# Mutating a minibinder against a DUF6794 domain

The surface covered on this target, a DUF6794 domain-containing protein from Desulfobacterales, is made of helices and the loops between them. It mixes nonpolar side chains with acidic ones, and a 78-residue helical minibinder lies across it.

Target sequence: MNDISEKLPGNVDQAVDRLISELSLYDKSMIVNMSEEELIDLQFSVGEYIRKEFRLEENHDLMESCRSVSEVDEIHVGHASYTIIMQLWKSLHKVFIFKGV

Starting binder: MRLLPERPTREERRARRAVRRLFKASDPISRARRERRPPRPGDLRTIRRMARYLLERSDSGDAREIARFFFDLLRRLQ

A model of the two together, with the target as the first chain:
């Protein structure tokens, strides 16, 4: 059992839901206005948060979910967090499209 | 949570784009393995070139770790 009372997400959908619940409206509007090409920049900030807080190196269920979604044979934790960011971006676009903040 | 990245240098931007391209370039290699076919030599050369670029030019530990992962992957595919 983890020390932390919050349970770790076990798949990409749960990880995205956790991020949506934790992000401010400002952060969400910034993300939704980013182009797909710009999302890699989030890998070096939000991705770091994801790898640390979701304990990706030990979270084998989440890692396998990321591998499956990205359709690769093997996945690095850096690619896994980027996959979660991509799915977060897509999810925000389905619900809310903001032009300008 | 703070989302805004630090302002990247020109070299960091180039390295970040290379990482994105490296992730994308792995798709045809994975497809070939699922289809039980050898990956095309050109696809392997693309991965090797991009990973080498990151190891030689990026100061980012994250980018270099990703590049090392792909070198290990290429070694296992040969």
């Amino acid at each position: 059992m983890n020390d932390i009372s919050e349970k770790l997400p076990g798949n990409v959908d749960q990880a995205v839901d956790r991020l949506i619940s934790e992000l401010s409206l400002y952060d969400k509007s910034m993300i939704v206005n980013m182009s797909e090409e710009e999302l890699i920049d989030l890998q070096f900030s939000v991705g770091e948060y994801i790898r640390k807080e979701f304990r990706l190196e030990e979270n084998h269920d989440l890692m396998e979910s990321c591998r499956s979604v990205s359709e690769v044979d093997e996945i690095h934790v850096g690619h896994a967090s980027y996959t979660i960011i991509m799915q977060l971006w897509k999810s925000l676009h389905k619900v809310f499209i903001f032009k300008g903040v | 949570m703070r989302l805004l990245p630090e302002r990247p240098t020109r070299e960091e931007r180039r390295a970040r784009r290379a990482v994105r391209r490296l992730f994308k370039a792995s798709d045809p290699i994975s497809r070939a393995r699922r289809e039980r076919r050898p990956p095309r030599p050109g696809d392997l050369r693309t991965i090797r070139r991009m990973a080498r670029y990151l190891l030689e030019r990026s100061d980012s530990g994250d980018a270099r770790e990703i590049a090392r992962f792909f070198f290990d992957l290429l070694r296992r595919l040969q």

Every structure and outcome here is computed, and none of these binders has been made or tested. Each round mutates the baseline, meaning the best design so far. Mutations always refer to the binder.

## Round 1: R17E, F23W

Compared with the baseline, R17E with F23W is predicted to bind worse. In the binder's first helix, R17 has no stable contact, while F23 rests against target G78, H79 and Y82. The variant cannot be placed reliably. Tryptophan may be too bulky, but the charge reversal could also be responsible.

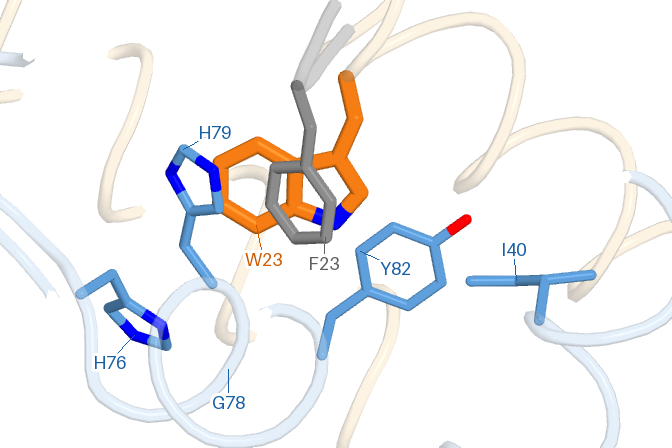
F23W near target G78, H79 and Y82, with the old side chain gray, the new one orange and target residues blue. In every panel, a dashed line is a polar contact in that particular model; the description keeps to bonds found in a majority of the models.

## Round 2: A15E

The predicted effect of A15E on binding, judged against the baseline, is a large improvement. Neither side chain at this first-helix position holds a contact with the target. Elsewhere, binder I66 replaces E65 against target H76. The benefit may be indirect, since glutamate could stabilize this arginine-rich helix. A15E joins the baseline.

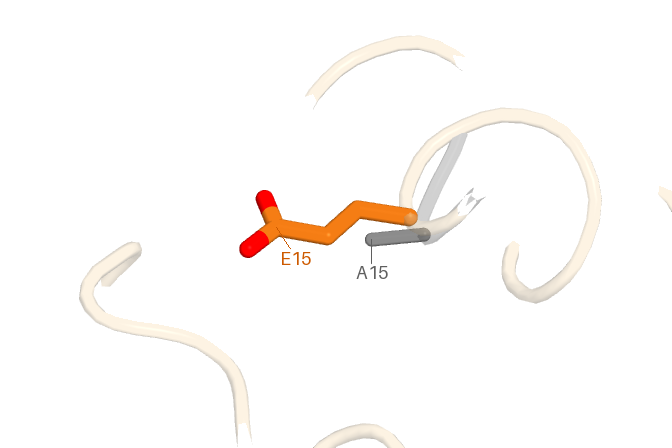
A15E, with no target residue near enough to be drawn.

## Round 3: L4N, P5M, R16Q

The L4N, P5M, R16Q variant's predicted binding falls far short of the baseline. In the binder's N-terminal loop, L4 touches target M30 and P5 touches D41. Binder R16 lies against target I40 and F44 and forms a salt bridge with D41. With all of these altered, no dependable binding mode emerges, and the blame cannot be divided.

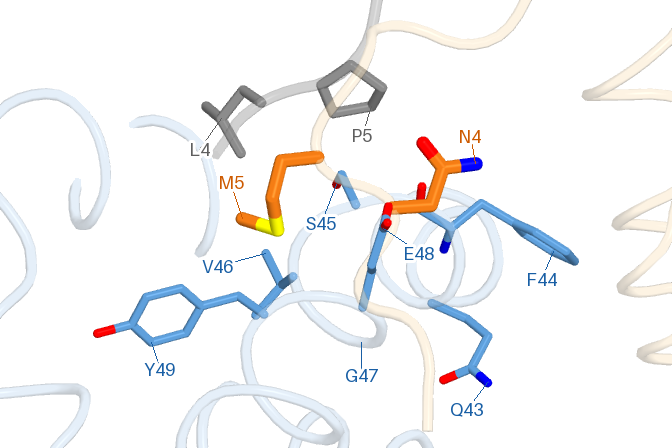
L4N and P5M, laid onto the earlier design's pose, near target F44, S45 and V46.

## Round 4: F23L, L73I, R76K

Together, F23L, L73I and R76K come out far worse in the prediction. Leucine at binder position 23 keeps target H79 and Y82 but loses I40 and G78. In the third helix, binder I73 only grazes target E74, and K76 preserves the salt bridge to it. Reduced packing at position 23 is a plausible cause, though it is not isolated.

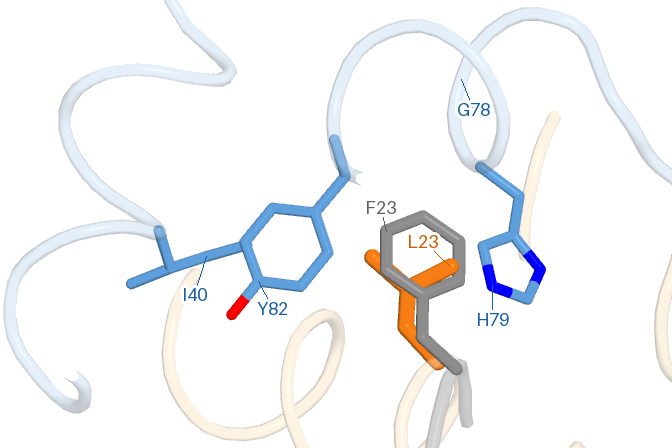
F23L beside target I40, G78, H79 and Y82.

## Round 5: F69S

The computed effect of F69S is a large reduction in binding. From the binder's third helix, F69 covers target loop residues E74, I75 and H76. Serine offers almost none of that nonpolar surface, and the complex no longer models convincingly. This single mutation suggests that the ring is an anchor.

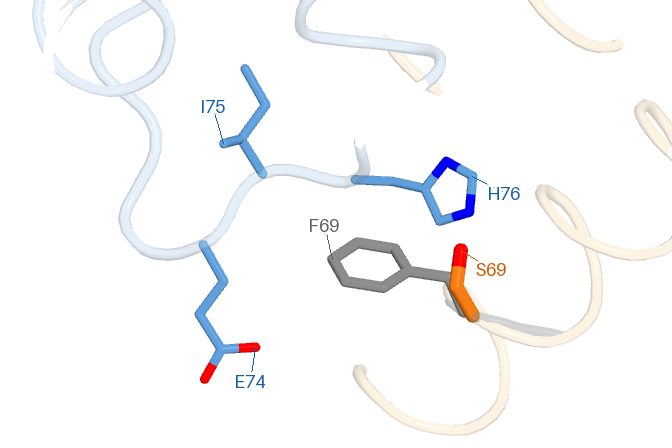
F69S, laid onto the earlier design's pose, by target E74, I75 and H76.

## Round 6: L3R, R76L

The L3R, R76L variant is predicted to underperform the baseline by a wide margin. Binder L3 lies against target L23, V46 and Y49, with a backbone hydrogen bond to S45, and arginine keeps none of this. Binder L76 gives up the salt bridge to target E74. Both mutations look mismatched: a charge at a nonpolar patch, and a hydrocarbon beside an acid.

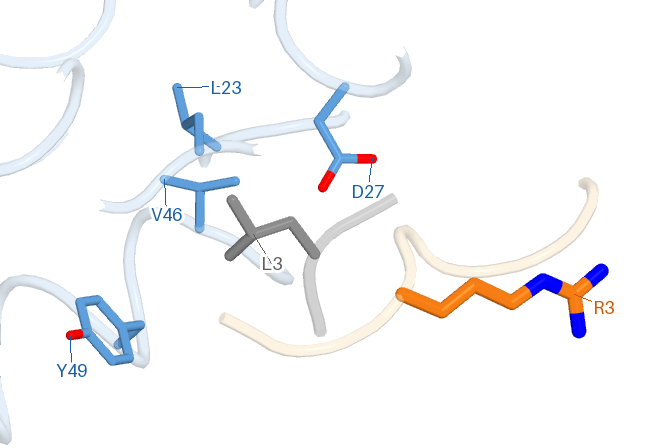
L3R near target L23, V46 and Y49.

## Round 7: L4A, F23G, D27Y

Relative to the baseline, L4A, F23G and D27Y model as far worse. The first two strip away side chains that meet target M30 and the site around H79. The third puts a large ring where binder D27 just brushes target S70 and V72. The variant's placement is uncertain, and lost packing, a loosened helix or crowding could each contribute.

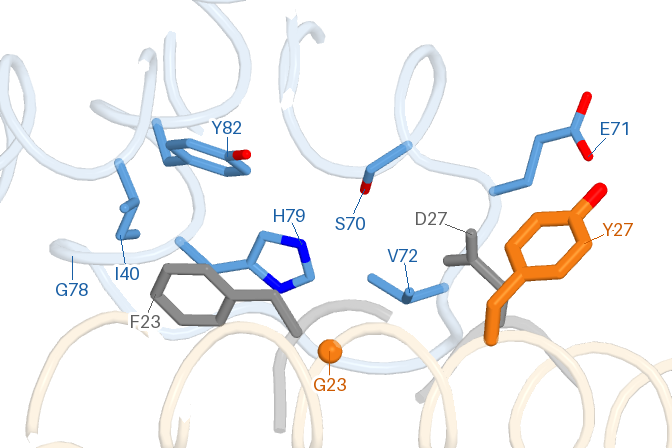
F23G and D27Y, laid onto the earlier design's pose, near target S70, V72, H79 and Y82.

## Round 8: L73R

The predicted effect of L73R on binding is neutral. Arginine forms a salt bridge with target D73, where leucine had no lasting contact. Meanwhile binder P5 loses target D41, and binder F23 loses target G78. These changes may cancel, or an exposed ion pair may simply be worth little. The baseline keeps leucine.

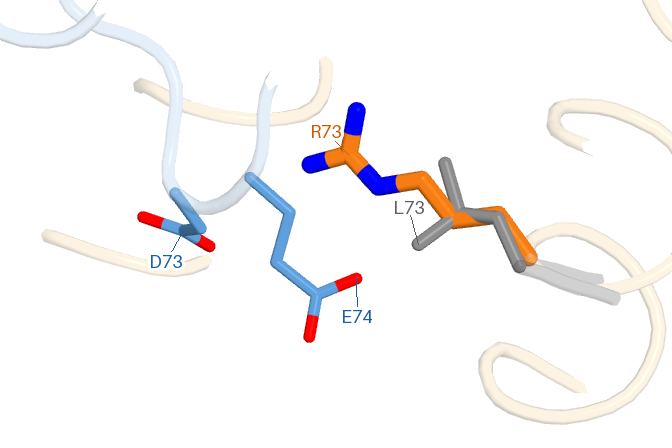
L73R beside target D73 and E74.

## Round 9: F23Y

The F23Y variant's modelled binding is far below the baseline's. Tyrosine retains the ring's packing and adds hydrogen bonds to target Q43 and the backbone of G78 and H79. However, binder P5 loses target D41, and binder E65 approaches the like-charged target E57. Perhaps fitting the hydroxyl strains the interface, or costs more in lost hydration than the new bonds repay.

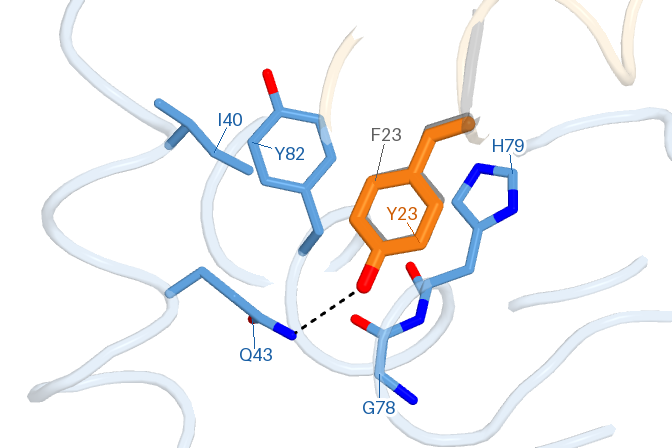
F23Y among target I40, Q43, G78, H79 and Y82.

## Round 10: R16L

Set against the baseline, R16L is predicted to bind better. Leucine gives up the salt bridge to target D41 but keeps the packing on I40 and F44. The binder's N-terminal loop also adjusts, with L4 gaining target D27 and I31, and P5 moving from target D41 to S45. A compact nonpolar side chain apparently suits this patch better than a charge does. R16L is carried forward.

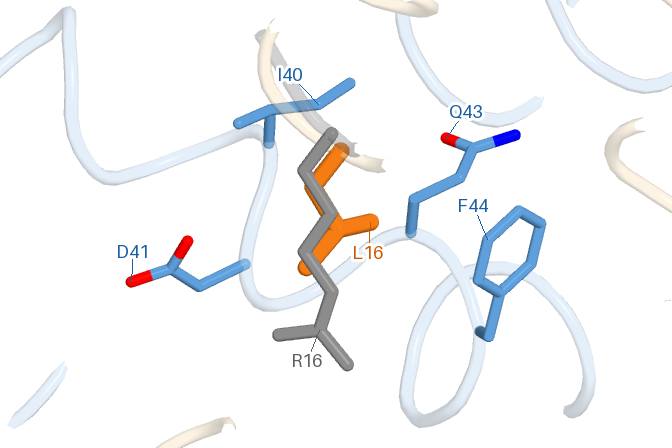
R16L beside target I40, D41 and F44.

## Round 11: D27E

The computed effect of D27E is a large loss of binding. The longer acid drops its faint contact with target S70 and V72. Nearby, binder S30 loses its hydrogen bond to the backbone of target D73, although binder R33 now lies against that residue. The lost bond may matter, but the contacts hardly explain so large a fall.

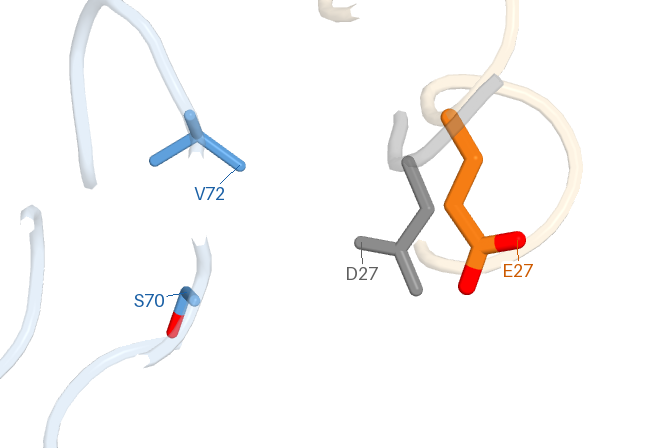
D27E near target S70 and V72.

## Round 12: L16Y, R76E

The L16Y, R76E variant is expected to bind far less well than the baseline. Tyrosine may crowd target I40 and F44, while glutamate faces target E74 with a like charge in place of a salt bridge. No reliable complex is found, and either mutation could be the reason.

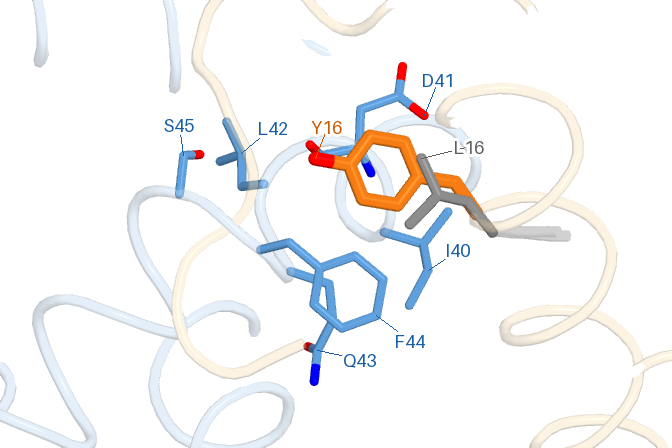
L16Y, laid onto the earlier design's pose, near target I40, D41 and F44.

## Round 13: L16E, D62E

In the prediction, L16E with D62E is far worse than the baseline. Binder E16 brings an acid to target I40 and F44, close to D41. In the third helix, binder D62 touches target F44 and pairs with R51 near E48, so lengthening it could disturb that balance. The model settles on no clear arrangement, leaving both explanations open.

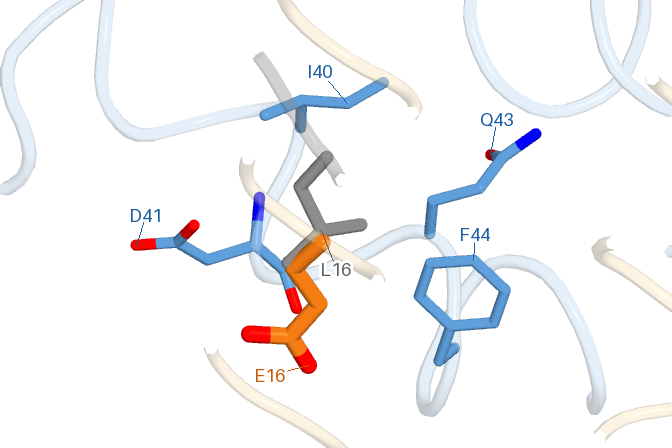
L16E near target I40, D41 and F44.

## Round 14: F69A

The predicted effect of F69A is a steep reduction in binding. Alanine cannot span target E74, I75 and H76, and the binder has no convincing position. Since alanine is nonpolar and favors helices, the shared problem with serine is probably the missing ring.

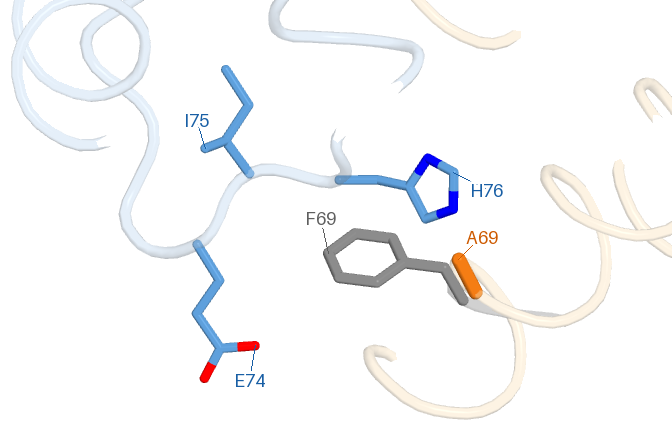
F69A, laid onto the earlier design's pose, by target E74, I75 and H76.

## Round 15: M1F, S60H, L73Y

The M1F, S60H, L73Y variant is predicted to outperform the baseline. Binder F1 loses methionine's contact with target Y49. In a binder loop, H60 sits against target F44, which serine only skimmed. Binder Y73 hydrogen-bonds to target D73 and lies along E74. The new contacts at 60 and 73 plausibly help, but no mutation can be credited alone. All three enter the baseline.

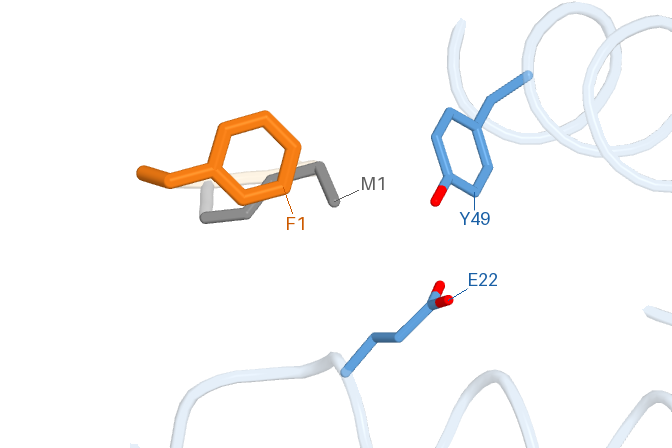
M1F near target E22 and Y49.

## Round 16: L3K, F69L

Measured only by prediction, L3K with F69L is far worse than the baseline. Lysine puts a charge where binder L3 meets target L23 and Y49, and leucine replaces the flat ring over target E74, I75 and H76. The variant cannot be docked with confidence. This agrees with earlier losses involving both positions without separating them.

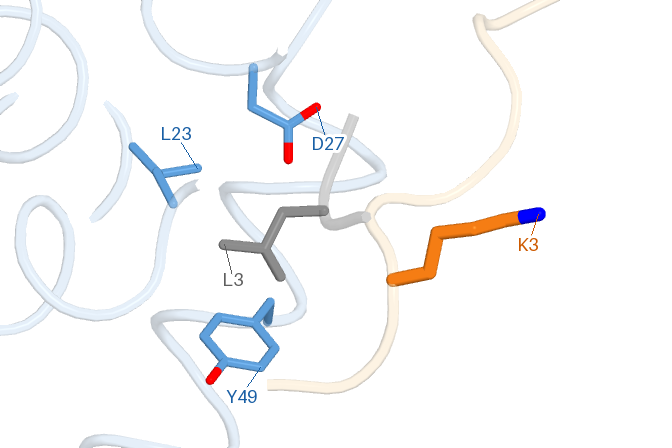
L3K, laid onto the earlier design's pose, near target L23, D27 and Y49.

## Round 17: R34A

The modelled effect of R34A on binding is neutral. Alanine removes a hydrogen bond from the binder's first helix to the backbone of target E71. That bond seems dispensable, perhaps because water can replace it. The baseline retains arginine.

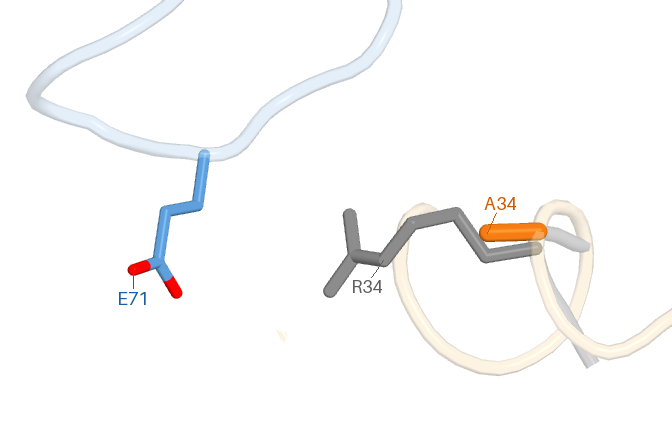
R34A near target E71.

## Round 18: R2L, R13Y

The R2L, R13Y variant's predicted binding roughly matches the baseline. Binder L2 gains only a glancing contact with target D27, and Y13 brushes target D41 as arginine did. Small gains and losses appear elsewhere. Both positions look peripheral, and neither mutation is kept.

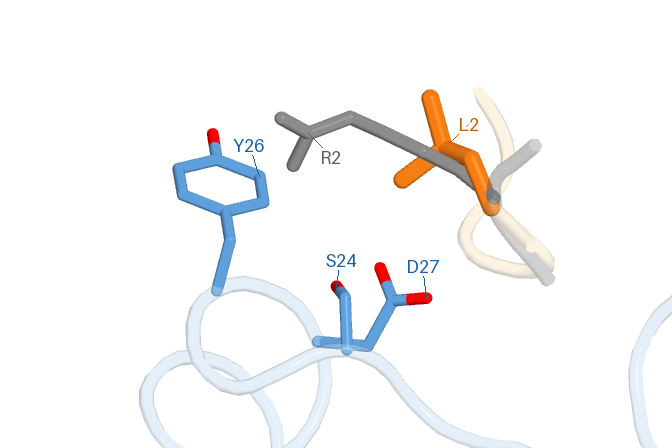
R2L near target S24, Y26 and D27.

## Round 19: E11Q, D27E

Compared with the baseline, E11Q with D27E is predicted to bind better, and both are kept. Binder position 11 stays clear of the target. Binder E27 lightly touches target S70, E71 and V72, and binder S30 gains packing on target D73. D27E alone was strongly unfavorable in round 11, so E11Q or the mutations from round 15 may change its effect. These modest contacts do not settle the question.

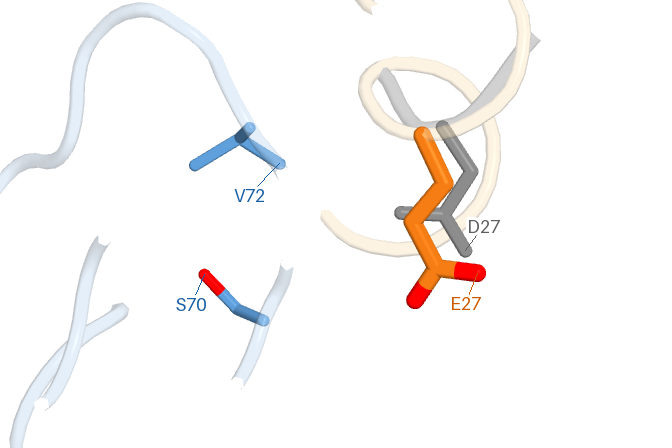
D27E beside target S70 and V72.

## The resulting design

The best design carries M1F, E11Q, A15E, R16L, D27E, S60H and L73Y. Its interface is modelled with confidence, and it is predicted to bind far better than the starting binder.

Final binder: FRLLPERPTRQERRELRAVRRLFKASEPISRARRERRPPRPGDLRTIRRMARYLLERSDHGDAREIARFFFDYLRRLQ

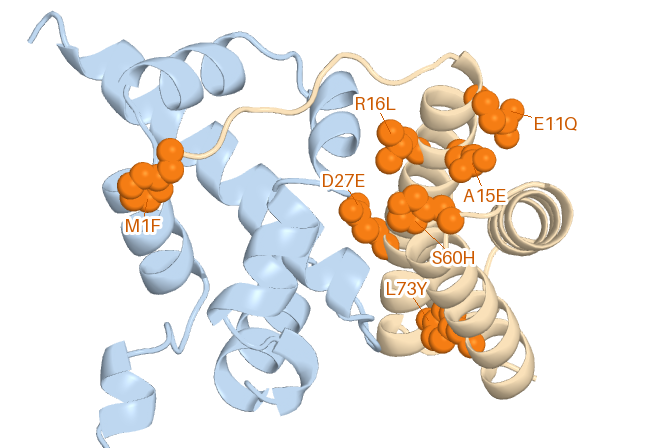
The final complex, with the target pale blue, the binder pale orange and side chains that differ from the start as orange spheres.

## What this target wants

The predictions favor phenylalanine at binder position 23, against target I40, G78, H79 and Y82, and at 69, over target E74, I75 and H76. Every variant replacing either ring fares worse, even the conservative F23Y. Target I40 and F44 favor leucine over arginine at binder position 16.

Polar contacts surround this packing. Binder S30, R33 and Y73 engage target D73, binder R76 pairs with target E74, and binder D62 and E65 pair with target R51. Binder H60 rests on target F44, and binder L4 on target M30 and I31. Their individual contributions are not isolated.

The predictions argue against shrinking the rings or adding a hydroxyl at 23. More tentatively, because the evidence comes from combined mutations, they disfavor a charge at binder position 3, a polar or bulky residue at 16, and loss of the positive charge at 76. They favor keeping E15, although it has no steady target contact, and they do not reliably reward an extra hydrogen bond or salt bridge.